The target is a dUTP diphosphatase from Coriobacteriia: MREVTVRTVCAEDRVPVYKHDGDAGADMRADVPGPVTIMPGESAWVGTGVRLEVPEGHVGLQFPRSGLGCVHGICLANGVGVIDSGYRGEVRAKLLNLGAEPFTVNPGDRVCQLVVVPFVRLAFERVGELGGTDRGDGGYGSTGVR

The starting design is a 76-residue minibinder: GPELYLPVLIDVYVEDNGKLYHFLVSVFVNEKGEVEQVSAPGEDFFKYDDRVLEIAKQKDYEPAKERLKELRKKQN

Here is the predicted structure of the unmutated complex.
């Protein structure tokens, strides 16, 4: 497993944490003044108190935590947050309550997870058709069954 | 127990050097109807957060206070 040091500005108790060995996502905690209640159908920008330097050639991805979604109906309003390497602002989660009950975020609660991955930049070449693949012919039932 | 907060979403406009900036802001309102914190996306918010907070403090949050009173009653 490759490790890269990421310069991070935050309070000591807001440093993102990998909970288990081998986890791809580091948990990020809510930086709010006190318990914040998000009513059904509503959302809030919940800050994490963290600013960090995503390395060039990499992207930061904010994912929801499964416990919030599966148990409480809380998601990220944008699905997945995209943090470009040039971004220096606070990492924030827009939590959306799709559940039927009010949901309360306490200071320090884990509200999202951060995954940093390398990426490729595409140069798009327009063509009139695409080449065949082994899957391409078999996917349409070449025997006349679809 | 601890003081409760309710997020309220508002639009805030900040003018600087002839440019107009627009923020869609979550305002964290306490049980007294006071604004403790604002949160919005983007690096421009970072530059103007104090001005956004001051503008947010000028608005009336009586509806949020009423909603917070109802939440407090359910906890009792």
């Amino acid at each position: 497993m490759r490790e890269v040091t990421v310069r991070t500005v935050c309070a000591e108790d807001r440093v993102p944490v990998y909970k288990h060995d081998g986890d791809a996502g580091a948990d990020m905690r809510a930086d709010v003044p006190g318990p914040v209640t998000i009513m059904p159908g509503e959302s809030a920008w919940v800050g994490t108190g963290v600013r960090l330097e995503v390395p060039e050639g990499h992207v930061g991805l904010q994912f929801p935590r499964s416990g919030l979604g599966c148990v409480h109906g809380i998601c990220l309003a944008n699905g997945v947050g995209v943090i470009d390497s040039g971004y220096r602002g606070e990492v924030r989660a827009k939590l959306l309550n799709l559940g039927a009950e009010p949901f309360t975020v306490n200071p320090g609660d884990r509200v999202c997870q951060l995954v940093v991955v390398p990426f490729v930049r595409l140069a798009f070449e327009r063509v009139g058709e695409l080449g065949g693949t082994d899957r391409g012919d078999g996917g349409y039932g070449s025997t006349g069954v679809r | 127990g601890p003081e409760l907060y309710l997020p309220v979403l508002i639009d805030v406009y900040v003018e600087d050097n002839g440019k107009l900036y627009h923020f869609l802001v979550s305002v964290f309102v306490n049980e007294k109807g006071e604004v403790e914190q604002v949160s919005a996306p983007g690096e421009d918010f970072f530059k103007y957060d104090d001005r956004v907070l001051e503008i947010a403090k000028q608005k009336d949050y009586e509806p949020a206070k009423e909603r917070l009173k109802e939440l407090r009653k359910k906890q009792n």

The site is a patch of strands and flanking loops. The binder's first strand runs along target residues P33 to T37, its second and third strands meet target W45, and its helices reach target Y87 to R92 on one side and E42 on the other. All structures and outcomes here are model predictions, not experimental results. Each candidate is compared with the template, the best design so far.

We begin with F to Y at position 28, in the binder's second strand, where the phenylalanine rests against target V36. The predicted interface is plausibly less stable. The model cannot place this candidate reliably, but the added hydroxyl may be hard to accommodate against a nonpolar surface.

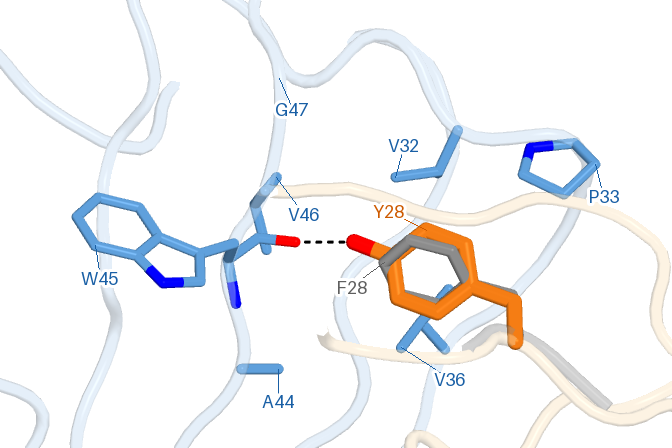
F to Y at position 28, with the old side chain gray, the new one orange, and target residues including P33, V36 and W45 blue. Here and below, any dashes link polar atoms that lie close in one sampled model; the discussion ignores those that don't recur across predictions.

Next is E to F at position 43, in the first helix. The glutamate lies against target Y87 and hydrogen-bonds to the backbone of R88. With this substitution, the complex is expected to form less readily. No dependable pose emerges, though a phenyl ring could not keep that hydrogen bond.

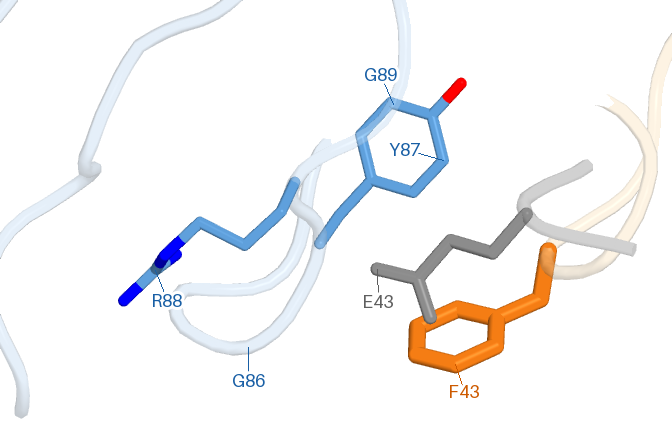
E to F at position 43, beside target Y87 and R88.

E to W at position 3 changes a residue in the N-terminal loop that only grazes target P35. Given this change, the model expects greatly diminished binding. It finds no convincing arrangement, and the glutamate's faint contact does not explain so large a loss.

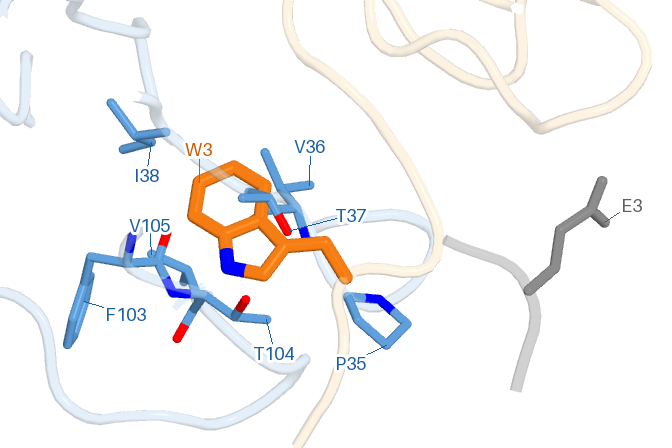
E to W at position 3, overlaid on the template's pose near target P35, T37 and T104.

Y to S at position 5 alters the first strand. The tyrosine covers target P33 through V36, while its main chain hydrogen-bonds to that of P35 and T37. The prediction classes this candidate as strongly affinity-reducing. Its placement is uncertain; serine is probably too short to cover the loop and support the backbone pairing.

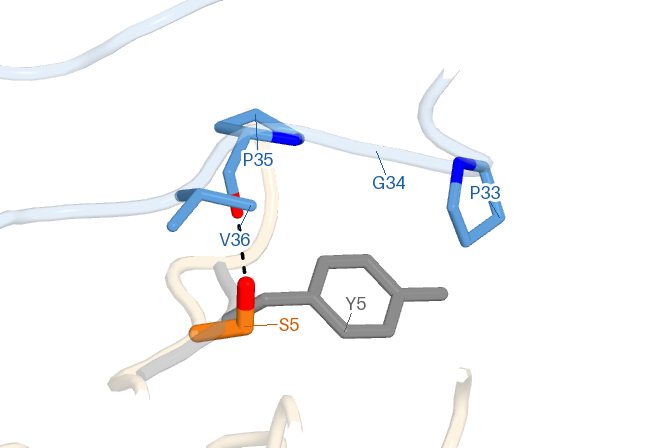
Y to S at position 5, with target P33, G34, P35 and V36.

In the second helix, L to Q at position 71 replaces a leucine that leans on target T37 and P102. The call is that predicted binding is sharply down. With no settled pose to inspect, I can only suggest that a polar amide is a poor replacement for this nonpolar contact.

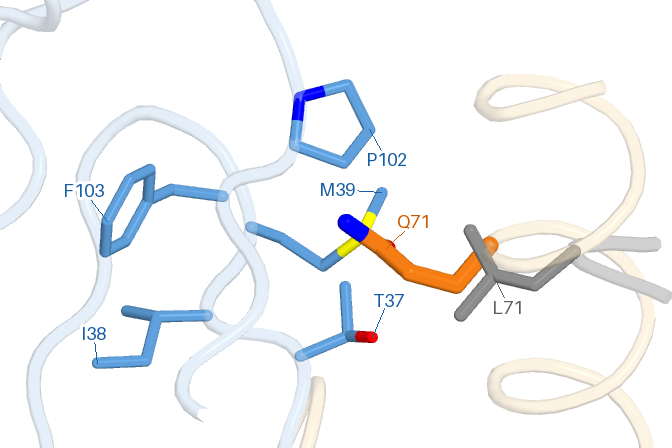
L to Q at position 71, superimposed on the template's pose beside target T37 and P102.

L to R at position 4 returns to the N-terminal loop, where the leucine just brushes target P35. The modelled interface is plausibly far less stable. The binder has no well-defined position afterward, and the original contact offers little explanation.

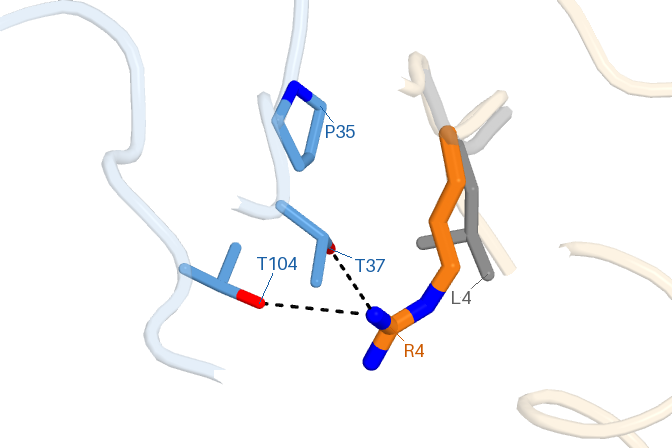
L to R at position 4, near target P35, T37 and T104.

S to M at position 39 falls in the third strand. The serine sits against target W45, hydrogen-bonding to its backbone and to target R92. With methionine there, the complex is predicted to form much less readily. The geometry is unresolved, but losing the hydroxyl and adding bulk at such a close approach could both contribute.

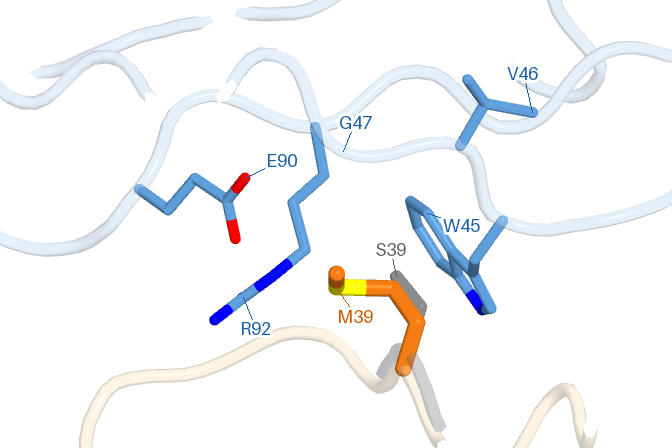
S to M at position 39, with target W45, V46 and R92.

On the same strand, E to W at position 36 replaces a glutamate lying against target P33. Here the model expects binding to be severely diminished. It gives no trustworthy pose, so although an indole can stack well on proline, nothing suggests that it does so here.

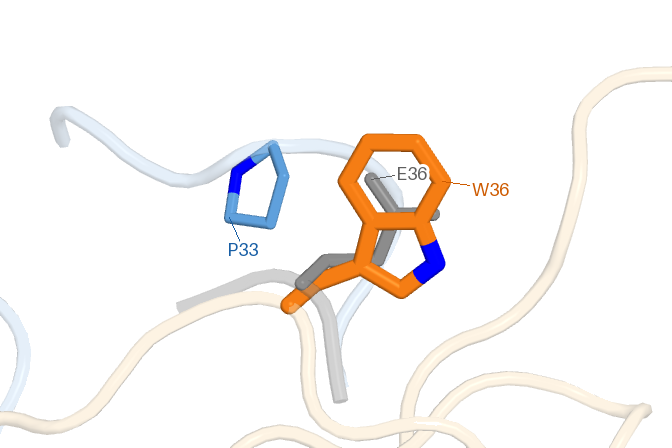
E to W at position 36, beside target P33.

R to E at position 67 reverses a charge in the second helix, where the arginine forms a salt bridge with target E42. The computed classification is roughly affinity-neutral. The glutamate only skims target M39, while binder Q37 gains a hydrogen bond to the backbone of target D31. Either the salt bridge contributes little or the new bond offsets its loss. The template keeps arginine.

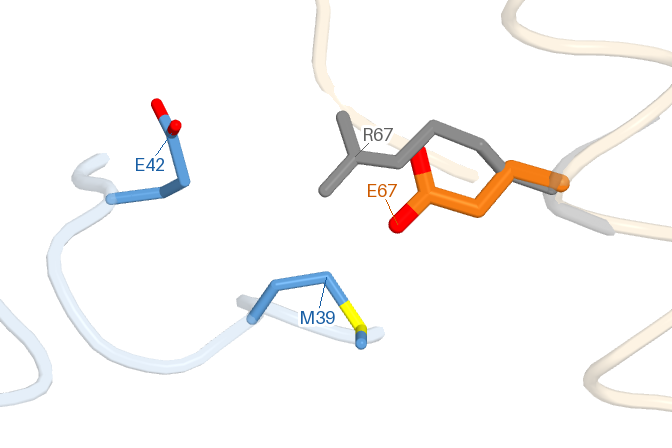
R to E at position 67, with target M39 and E42.

S to I at position 26 changes a second-strand serine that nestles against target W45 and hydrogen-bonds to its backbone. Predicted binding is steeply down. The model cannot settle on a complex; isoleucine has no hydroxyl, and its branched side chain may crowd the target strand.

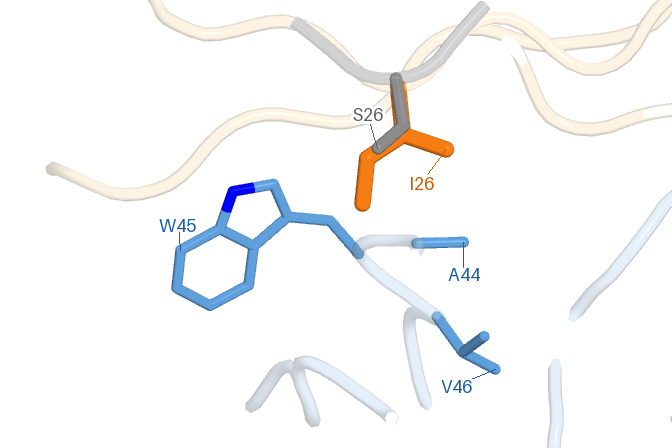
S to I at position 26, laid onto the template's pose by target A44, W45 and V46.

Y to W at position 5 puts a larger aromatic in place of the tyrosine spanning target P33 to V36. The computed interface is plausibly less stable. The pose is again uncertain. The penalty is smaller than with serine, perhaps because tryptophan still offers packing surface, although its broad, rigid ring fits awkwardly.

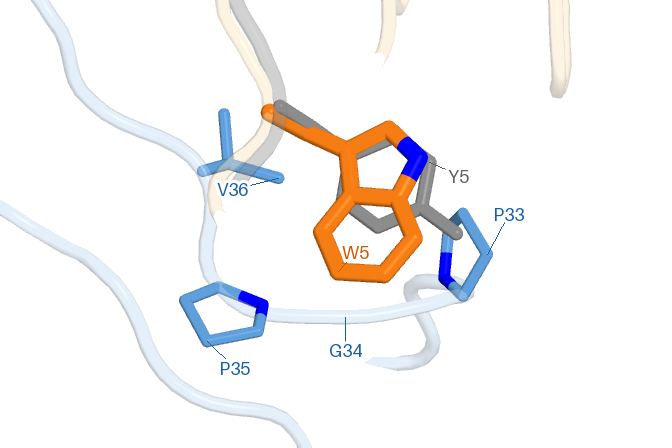
Y to W at position 5, against target P33 through V36.

L to N at position 9 changes a first-strand leucine that has no consistent contact with the target. The model classes this candidate as strongly affinity-enhancing. The asparagine hydrogen-bonds to the backbone of target S43, and binder Q37 picks up a bond to the backbone of target D31. The short amide probably secures this end of the strand by satisfying an exposed backbone group, which leucine cannot do. This candidate replaces the starting design as the template.

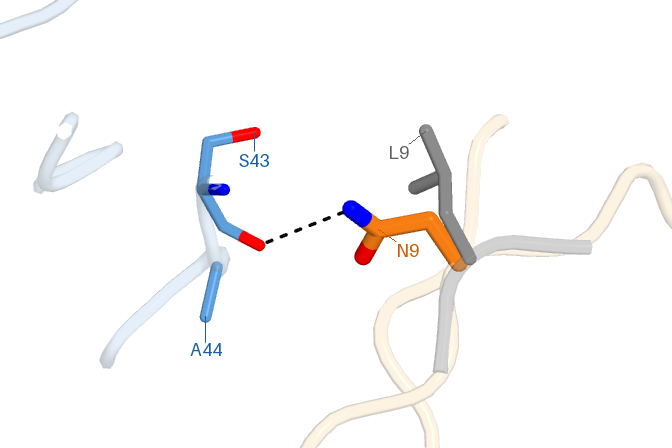
L to N at position 9, beside target S43 and A44.

Nearby, P to F at position 7 replaces a proline tucked against target V36 and A44. The prediction has binding far down from the new template. No reliable structure results, but the ring may be too large for the space, and proline may also help shape the strand.

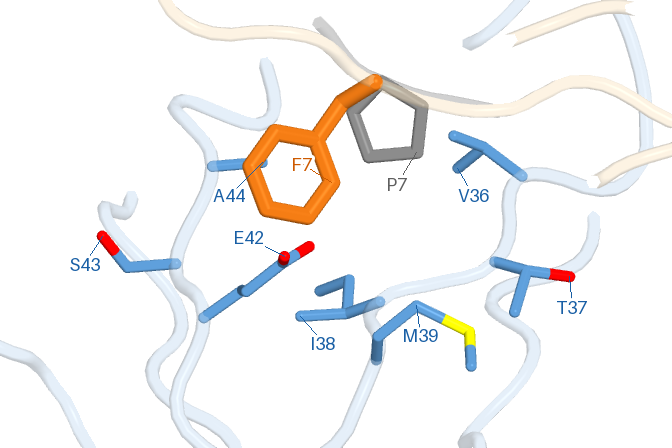
P to F at position 7, with target V36, T37 and A44.

S to W at position 26 removes the serine that now touches target A44 and W45 and still bonds to the W45 backbone. The predicted interface is plausibly much less stable. The candidate cannot be placed with confidence; as with isoleucine, I suspect excess bulk and the missing hydroxyl.

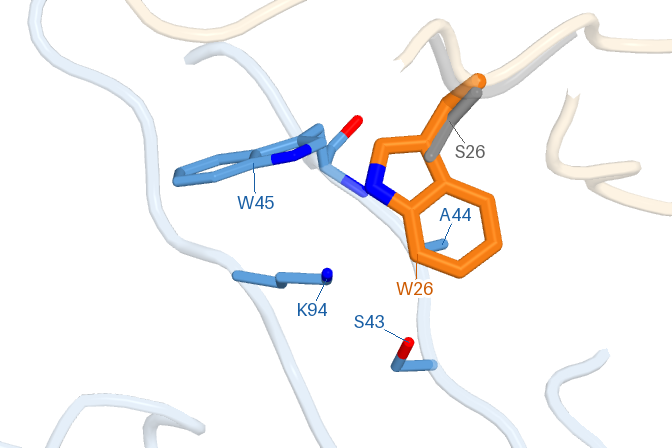
S to W at position 26, overlaid on the template's pose near target A44, W45 and K94.

L to E at position 24 changes a second-strand leucine in glancing contact with target W45. With this substitution, the complex is expected to form more readily. The glutamate lightly touches target W45 and K94. No salt bridge appears, so the contacts leave the reason open, though longer-range attraction to the lysine could help. The template now carries N9 and E24.

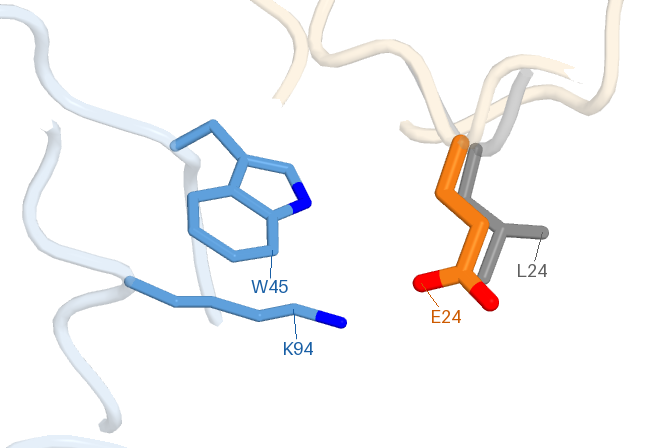
L to E at position 24, with target W45 and K94.

Y to R at position 5 swaps the ring over target P33 to V36 for a long, charged side chain. The model expects essentially unaltered binding. Arginine keeps the backbone pairing and the packing on target G34 to V36, but gives up P33. Elsewhere, binder L6 gains contact with target M39, while binder F28 loses target P33 and binder Q37 loses its bond to target D31. Its flexible aliphatic stem may cover the loop in a way that neither serine nor tryptophan can. The template retains tyrosine.

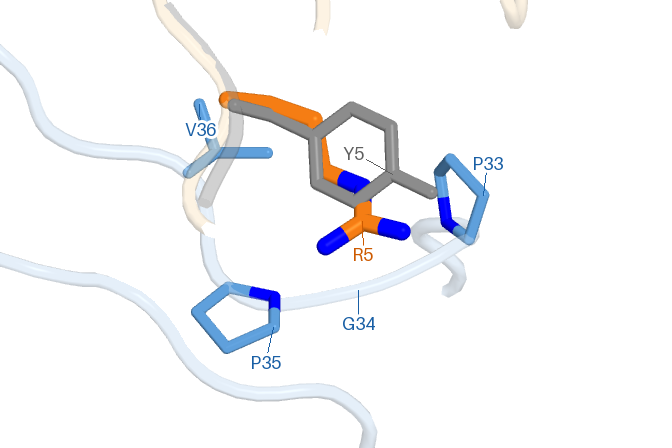
Y to R at position 5, alongside target P33 through V36.

F to D at position 46 lies in the first helix. The phenylalanine touches target R51 in the starting design but has no steady partner in the current template. The predicted classification is affinity-enhancing. Aspartate forms a salt bridge with target R92 and a hydrogen bond to the backbone of target E90. These apparently outweigh both the nearby negative charge of E90 and the loss of the bond between binder S39 and target R92. D46 joins the template.

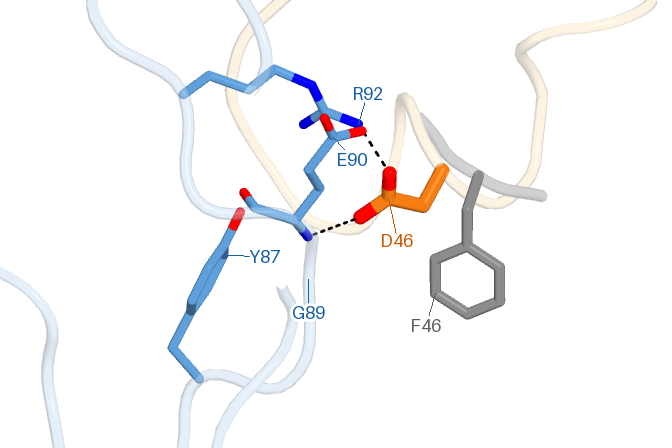
F to D at position 46, with target Y87, G89, E90 and R92.

On this template, S to W at position 26 again replaces the serine that contacts target A44 and W45 and bonds to the W45 backbone. The call is that computed binding is sharply down. This time there is a pose to read: tryptophan lies against target S43, A44, W45 and K94 and bonds to the S43 backbone, while binder D46 gains contact with target G89. However, the bond from position 26 to W45 is gone, binder N9 loses its hydrogen bonds to target S43, and binder F28 loses target P33. The indole seems to gain its contacts by displacing more useful ones, and serine stays.

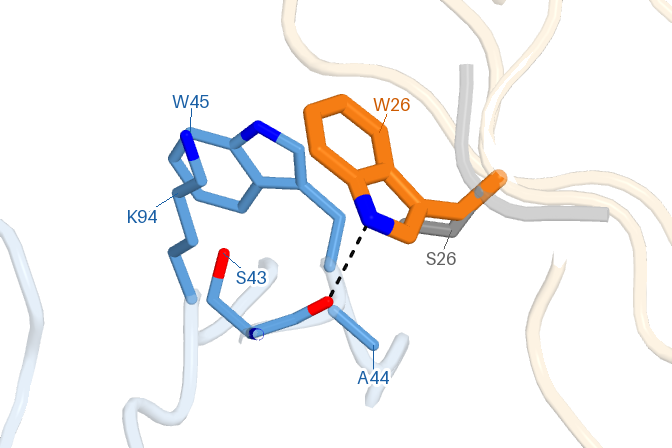
S to W at position 26, among target S43, A44, W45 and K94.

The best design overall combines L to N at position 9, L to E at position 24 and F to D at position 46, and is predicted to bind far better than the start, with a confidently modelled interface: GPELYLPVNIDVYVEDNGKLYHFEVSVFVNEKGEVEQVSAPGEDFDKYDDRVLEIAKQKDYEPAKERLKELRKKQN

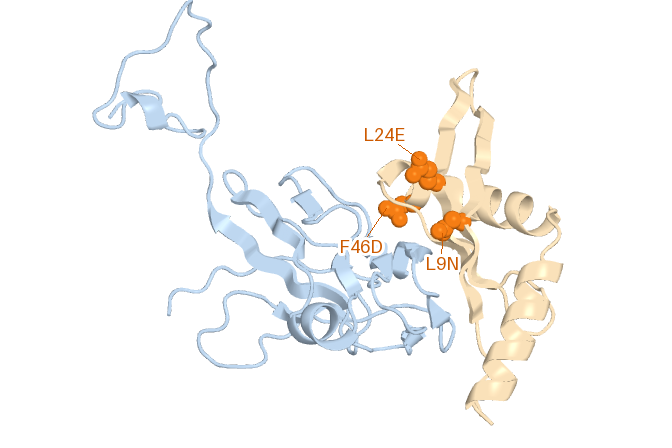
The final complex, with the target pale blue, the binder pale orange and the side chains that differ from the start as orange spheres.

For this target, the predictions favor a binder that meets exposed backbone with small polar side chains: asparagine at position 9 for target S43, and serines at 26 and 39 for target W45. Beside these, they favor closely fitted packing around target P33 to T37, supplied by binder P7, F28 and L71, with tyrosine or arginine at position 5 over the backbone pairing. Acidic residues suit the binder positions near the target's basic residues: aspartate at 46 pairs with R92, glutamate at 43 bonds to the R88 backbone, and glutamate at 24 sits near K94. The salt bridge from binder position 67 appears dispensable.

The predictions argue against bulk at binder positions 7, 26 and 39, serine or tryptophan at 5, and added polarity at 28 or 71. They also favor keeping binder E3, L4 and E36 over the large replacements tried, although their modest contacts do not show why. Throughout, a side chain that supplies a well-placed hydrogen bond or a complementary charge tends to fare better in the model than one that simply adds surface.